Mutating a nanobody against a DUF5071 domain-containing protein

The surface this nanobody covers on its target, a DUF5071 domain-containing protein from Bacillota, is made of several helices and two loops. It mixes tryptophans, prolines and other nonpolar side chains with both acidic and basic ones.

Target sequence: MSEGAKLEDIYKLIKDLSWNNPEHVQRDAVKELSNLKDEDVILLAKQSNDLCSKPCWDNAAIVLKNIGYPANAMALPYLMEWFQDITWPGVRPIITTLKDIETKILIPHIKNASISAINENDDCWANGLVYLIKELNLDQADFNNDKLFWKLEKIADR

Starting nanobody: QVQLQESGGGLVQAGGSLRLSCAASGGTISDYIMGWFRQAPGKEREFVAASRGSGGFAYYADSVRGRFTISRDNAKNTVYLEMNSLKPEDTAVYYCAAKDLDYDDLTADNIRVFWGQGTQVTVSS

This is the structural model for those sequences.
């Protein structure tokens, strides 16, 4: 994506990610959006803007993988929210995208999301974060053996 | 290449029910994310429902949640859309789709979506 690309053009490309579009439209959108950087990557991950809706999320995971770390860093906090329901589209492919990133980078984001899930008493989100932790092959030691993981698991089991 | 053929469309009064079928050949539905989309005249095709994996992972457009159910019969290699409480706004051509996504090799070149020919659903007042 060249500098100066209009926000309008980015919005259209994100809508083109939806799998209701022809394959070539989806593929072209993935290729074009793979040049996003900085705060624009948030548009692929943030749920509250109605832009990157759930039928787009499998392809958004591909885009975020193509962009790569550190250019996709600003999306990471929002991607933790995708685990609020493990049945949501995008959850499985986003784990593949996250596996490209060093665990030392991911752990602070997982911790922050886990604290939020605990504070909100959100058992579905806690279950999704436990699922992510296990898929990344992380354990208690990776969280400095604090009580966070046990609290998260306790809420996830309810 | 998987090929999809929809059936079960027709004319129904508002409040009625229909069950759409999507028979697959040339591929096994358990290998795909299966979905239903619809297109009303003059409108863009829109997402209706999708079934991920072998079961338990289904999601729906807000406009049909609670009224429509997607299901699979792997033995018949067939996907269904059970539509209840139909409204005139549900009038559209309904398309079955199969999406192949390689979670181990996520690239744009691996995007494959196979479409059926569509079946007409008309809901009268």
């Amino acid at each position: 994506m060249s500098e100066g690309a209009k926000l309008e053009d980015i919005y259209k490309l994100i809508k083109d990610l939806s799998w209701n579009n022809p394959e070539h439209v989806q593929r072209d959108a993935v290729k074009e959006l793979s040049n996003l950087k900085d705060e624009d990557v948030i548009l692929l991950a943030k749920q509250s803007n109605d832009l990157c809706s759930k039928p787009c999320w499998d392809n958004a995971a591909i885009v975020l993988k193509n962009i790569g770390y550190p250019a996709n860093a600003m999306a990471l906090p929002y991607l933790m929210e995708w685990f609020q329901d493990i049945t949501w589209p995008g959850v499985r492919p986003i784990i593949t995208t996250l596996k490209d990133i060093e665990t030392k980078i991911l752990i602070p984001h997982i911790k922050n999301a886990s604290i939020s899930a605990i504070n909100e008493n959100d058992d579905c989100w806690a279950n999704g974060l436990v699922y992510l932790i296990k898929e990344l092959n992380l354990d208690q030691a990776d969280f400095n053996n604090d009580k966070l993981f046990w609290k998260l698991e306790k809420i996830a089991d309810r | 290449q998987v090929q999809l053929q929809e059936s079960g469309g027709g004319l129904v009064q508002a409040g009625g029910s229909l069950r759409l079928s999507c028979a697959a050949s040339g591929g096994t539905i358990s290998d795909y994310i299966m979905g239903w989309f619809r297109q009303a005249p003059g409108k863009e095709r829109e997402f209706v429902a999708a079934s991920r994996g072998s079961g338990g992972f289904a999601y729906y457009a807000d406009s049909v949640r609670g009224r429509f159910t997607i299901s699979r019969d792997n033995a018949k290699n067939t996907v269904y859309l059970e539509m209840n409480s139909l409204k005139p706004e549900d009038t559209a051509v309904y398309y079955c789709a199969a999406k192949d996504l390689d979670y181990d090799d996520l690239t744009a070149d691996n995007i494959r979506v196979f479409w059926g020919q569509g079946t007409q659903v008309t809901v009268s007042s």

All structures here are computed, and the effect of each mutation is judged from the modelled interface rather than measured. Numbering is sequential along each chain and follows no antibody scheme. Mutations are always in the binder, and each variant is compared with the template, the best design up to that point.

What do A97F and K99Y, both in CDR3, do to the starting design? The variant scores far above it and becomes the template. A97 has no steady contact, whereas F97 lies against target W19. Y99 gives up the lysine's salt bridge to target D58, but touches W19, D58 and N59 and hydrogen-bonds to N59. Framework R45 also gains hydrogen bonds to target N20. Enclosing the tryptophan with aromatic rings plausibly helps, though neither mutation is tested alone.

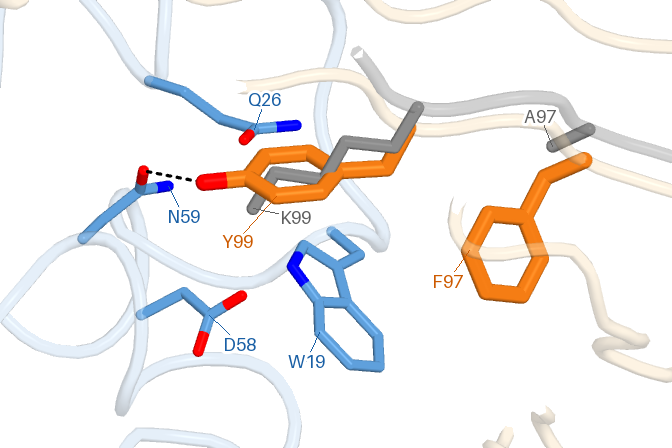
K99Y and A97F near target W19, Q26, D58 and N59, with old side chains gray, new ones orange and target residues blue. In every panel, a dashed line is a polar contact in that particular model; only those that persist from model to model count as bonds in the text.

How does the CDR3 pair Y103M and V113K fare? Predicted affinity is much lower, and the template stays. Y103 hydrogen-bonds to target D58 and T96 and rests on R92 and P93, while V113 sits against target E23. The variant has no reliable placement, so contacts cannot tell which mutation is responsible.

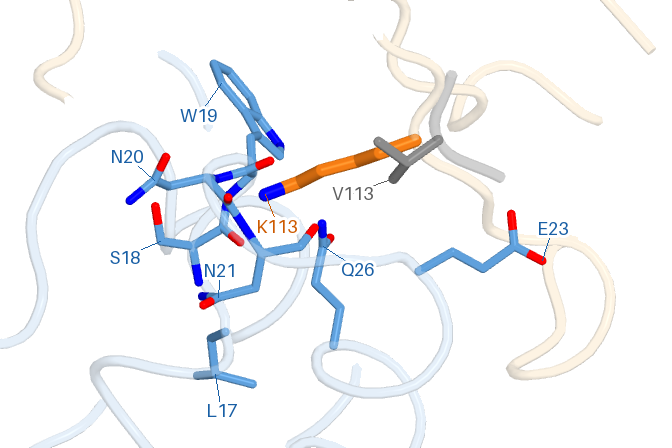
V113K near target W19, E23 and Q26, with the variant laid onto the template's pose.

What if the rings are exchanged, with Y99H and Y103W? This variant underperforms in silico and is dropped. H99 still touches target W19 but trades D58 and N59 for a hydrogen bond to Q26. W103 stays on target R92 and P93 without the hydrogen bonds to D58 and T96. Losing these polar links may explain the decline.

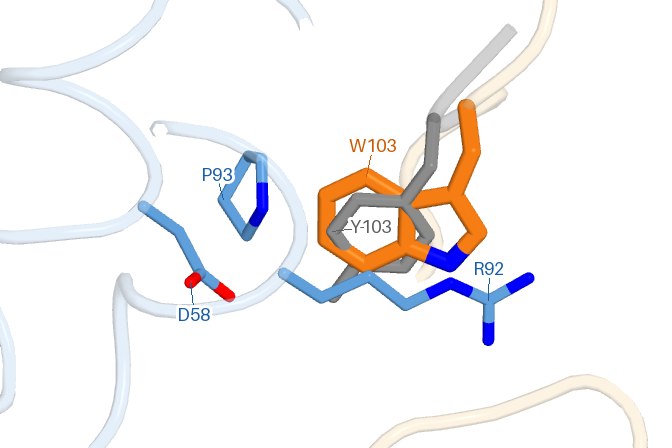
Y103W beside target D58, R92 and P93.

What comes of V113T alone? It is predicted to be advantageous and joins the template. Threonine keeps valine's contact and backbone hydrogen bond with target E23, and adds a hydrogen bond to Q26. The two side chains are similar in shape, so the gain probably comes from giving a polar patch a hydroxyl partner.

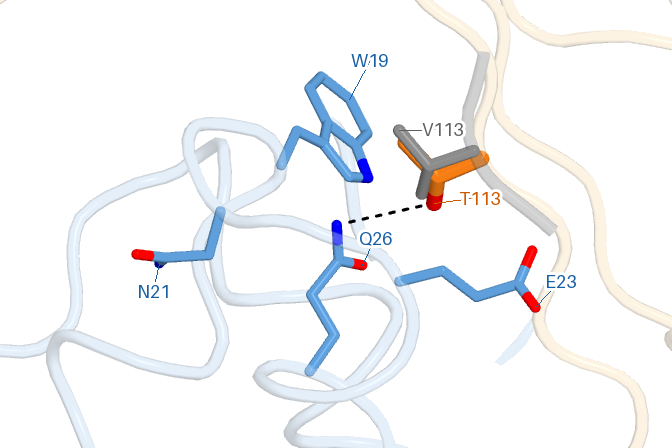
V113T among target W19, N21, E23 and Q26.

How does R52Y in CDR2 perform together with Y99K? The pair scores far below the template and is discarded. It removes the salt bridge from R52 to target D58 and the tyrosine's contacts with W19, D58 and N59. Either loss could matter, and the modelled complex is too uncertain to show what replaces them.

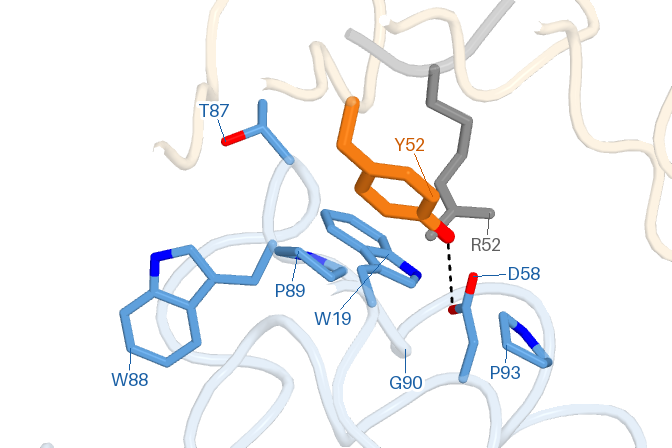
R52Y near target W19, D58, W88 and P89.

And R52T by itself? A much weaker binder is expected, so R52 stays. The nanobody adopts a different pose, in which T52 touches target E153 and hydrogen-bonds to D157, outside the original site. A short, neutral side chain cannot form the salt bridge to D58, which suggests that the arginine helps hold the binder in place.

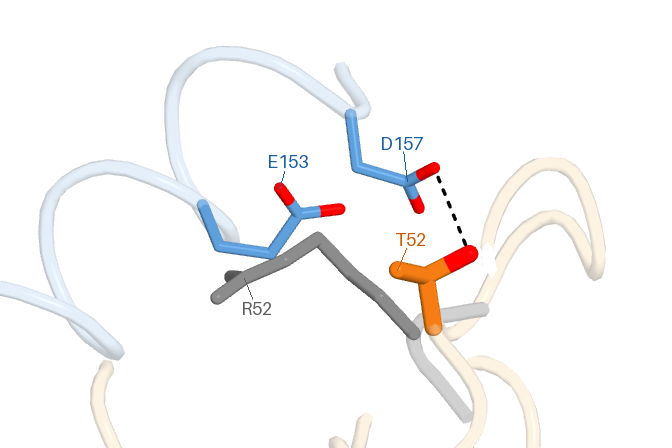
R52T by target E153 and D157, with the old binder laid onto the new pose.

What happens with I33M in CDR1 plus Y99W? The combination is predicted to be severely damaging and is not kept. In the template, both I33 and Y99 lean on target W19. A longer chain and a bulkier ring might crowd it, but with no trustworthy pose that remains a guess.

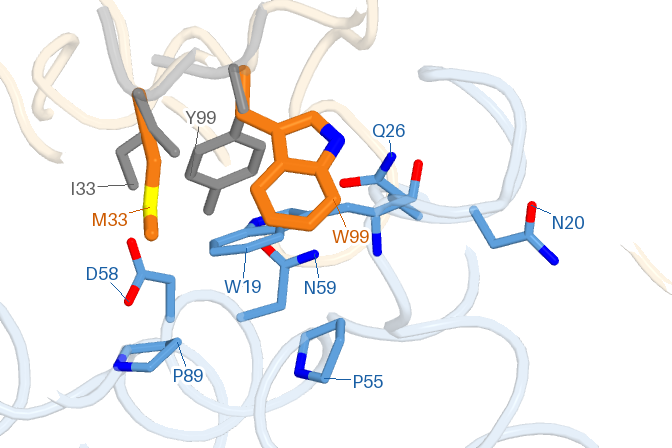
Y99W and I33M around target W19, D58 and N59, with the variant laid onto the template's pose.

Where does G55D in CDR2, combined with Y103M, leave the design? It outperforms the template in silico, and both mutations are carried forward. G55 has no steady contact, while D55 just grazes target R92. M103 keeps the tyrosine's contacts with target R92 and P93 but loses the backbone hydrogen bond to T96, and binder A108 gains one to target R27. An acid near R92 may be favorable, although the contacts do not clearly explain the gain. Methionine can evidently be accommodated at 103, casting suspicion on V113K in the earlier pairing.

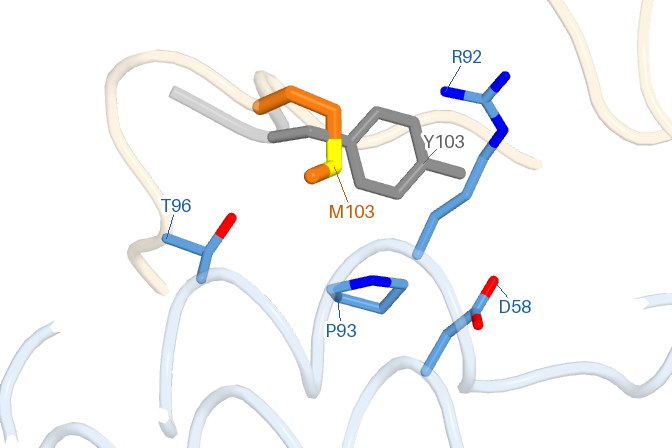
Y103M near target D58, R92, P93 and T96.

What is the effect of T113Y? Predicted affinity falls sharply, and threonine is retained. T113 fits against target E23 and hydrogen-bonds to Q26, whereas the tyrosine variant cannot be placed with confidence. Tyrosine also carries a hydroxyl, so size is the likely problem, which would fit the lysine result too.

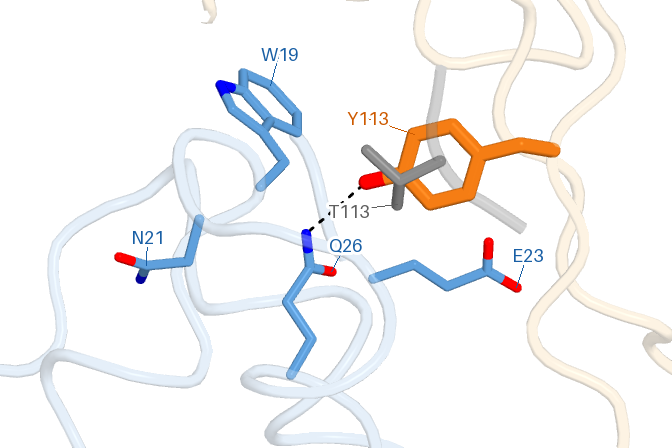
T113Y with target W19, N21, E23 and Q26.

What about R52Y paired with F97A? The variant scores far below the template, which stands. Alanine removes the ring that meets target W19. In this template R52 lies against target R92, despite their like charges, and no longer bridges to D58, so that salt bridge cannot be the whole story at 52. No dependable pose emerges to separate the two effects.

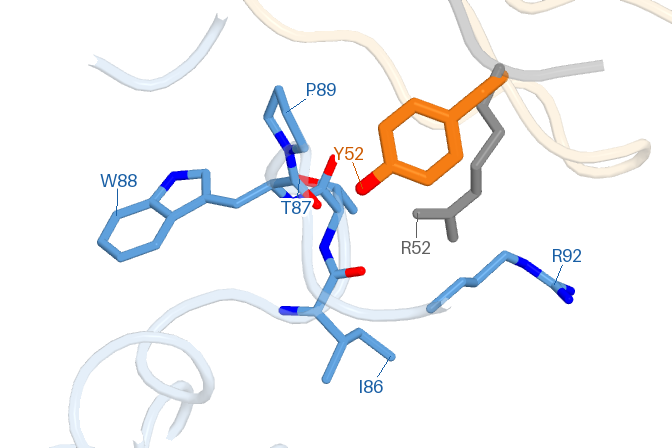
R52Y near target W88, P89 and R92, with the variant laid onto the template's pose.

How do Y99R and T107S in CDR3 compare with the template? They underperform by a wide margin in silico and are set aside. R99 touches target W19, hydrogen-bonds to Q26 and N59, and forms a salt bridge with D58. Serine, like threonine, only brushes target I62. Elsewhere, binder D55 gains a salt bridge to target R92, while binder R45 loses hydrogen bonds to target N20. The contacts leave so large a drop unexplained, though the new polar links may be a poor substitute for tyrosine's flat ring.

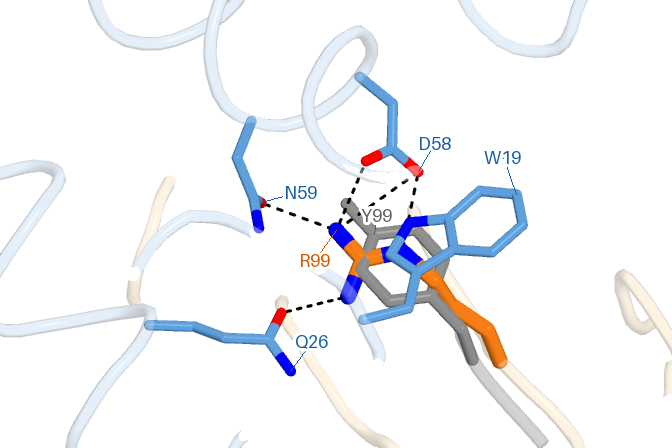
Y99R among target W19, Q26, D58 and N59.

What if Y99R comes with L106S instead? This too is expected to be a far weaker binder, and the template holds. Besides losing the tyrosine, it removes a CDR3 leucine nestled among target I62, K65, P93 and T96. Small, polar serine would probably leave that space unfilled, but the variant yields no credible complex to check.

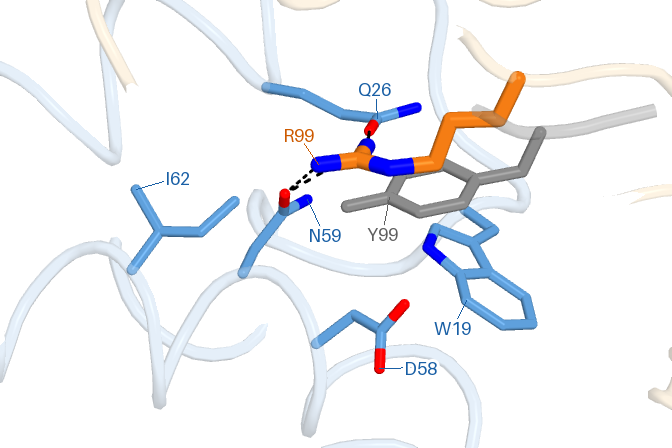
Y99R near target W19, Q26, D58, N59 and I62.

What follows from R52L with R112P in CDR3? Predicted affinity is far lower, so both arginines remain. Each sits near a like charge, R52 by target R92 and R112 by target R27, yet removing them brings no benefit and leaves the pose unresolved. Proline may distort the loop, and leucine may not replace arginine's long reach.

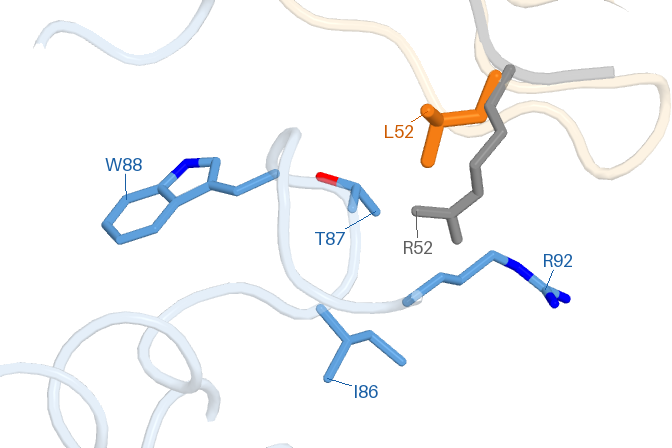
R52L near target I86, T87, W88 and R92, with the variant laid onto the template's pose.

How does the design respond to F97L and L106D? It scores far below the template, and neither mutation is adopted. L97 still touches target W19, with a smaller surface. D106 forms a salt bridge with target K65 and a backbone hydrogen bond to N66, but gives up leucine's contacts with I62, P93 and T96. A charge may suit this largely nonpolar patch poorly, though F97L could share the blame.

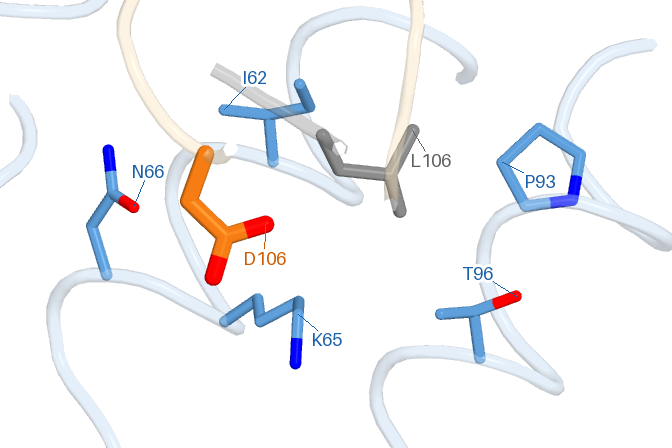
L106D among target I62, K65, N66, P93 and T96.

What does Y59H in CDR2 do? It is predicted to be strongly damaging, and tyrosine stays. Y59 spans target K54, W88 and P89, while the smaller histidine misses W88. Binder R52 also loses contact with target R92, and binder T113 its hydrogen bond to target Q26. The full-length ring may therefore help seat the whole nanobody.

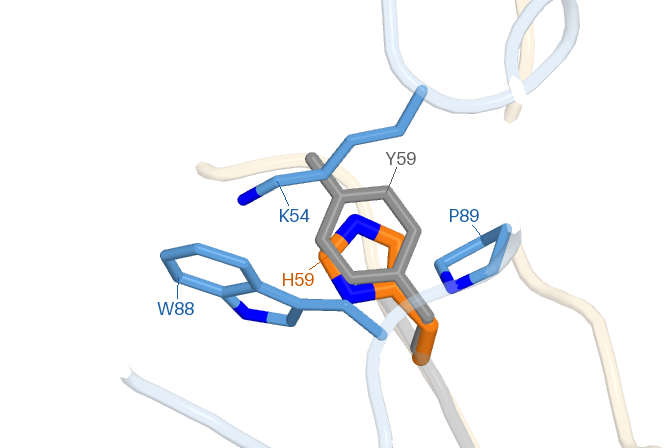
Y59H beside target K54, W88 and P89.

The best design overall carries G55D, A97F, K99Y, Y103M and V113T. It scores far above the start, and its interface is predicted with confidence.

Final nanobody: QVQLQESGGGLVQAGGSLRLSCAASGGTISDYIMGWFRQAPGKEREFVAASRGSDGFAYYADSVRGRFTISRDNAKNTVYLEMNSLKPEDTAVYYCFAYDLDMDDLTADNIRTFWGQGTQVTVSS

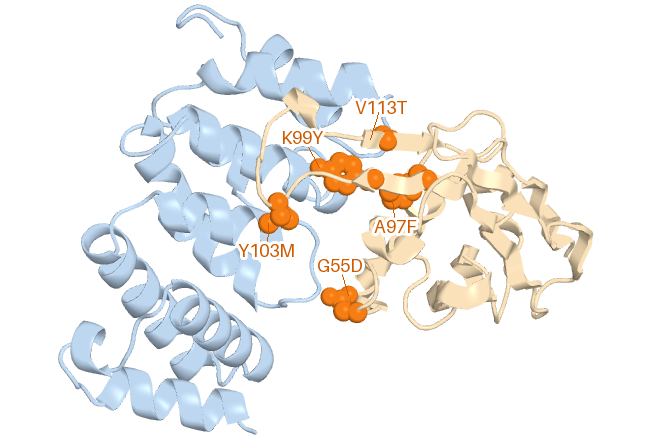
The whole final complex, with the target pale blue, the binder pale orange and side chains that differ from the start as orange spheres.

The predictions favor a binder that surrounds target W19 with nonpolar and aromatic side chains, here I33, F37, F47, A50, F97 and Y99, with the tyrosine also hydrogen-bonding to target N59. They favor tyrosine at 59 across the target's W88 and P89, arginine at 52, and a compact hydroxyl side chain at 113 for target Q26. On evidence from paired mutations, they also favor leucine at 106 against target I62 and P93, and methionine at 103 with aspartate at 55 near target R92.

The changes to avoid, by these predictions, are bulk at 113, a smaller ring at 59 and replacement of R52. Every variant that gives up F97, Y99 or L106 also scores lower, although each carries a second mutation. A new salt bridge, or the removal of a like-charge pair, is no guarantee of higher predicted affinity on this surface.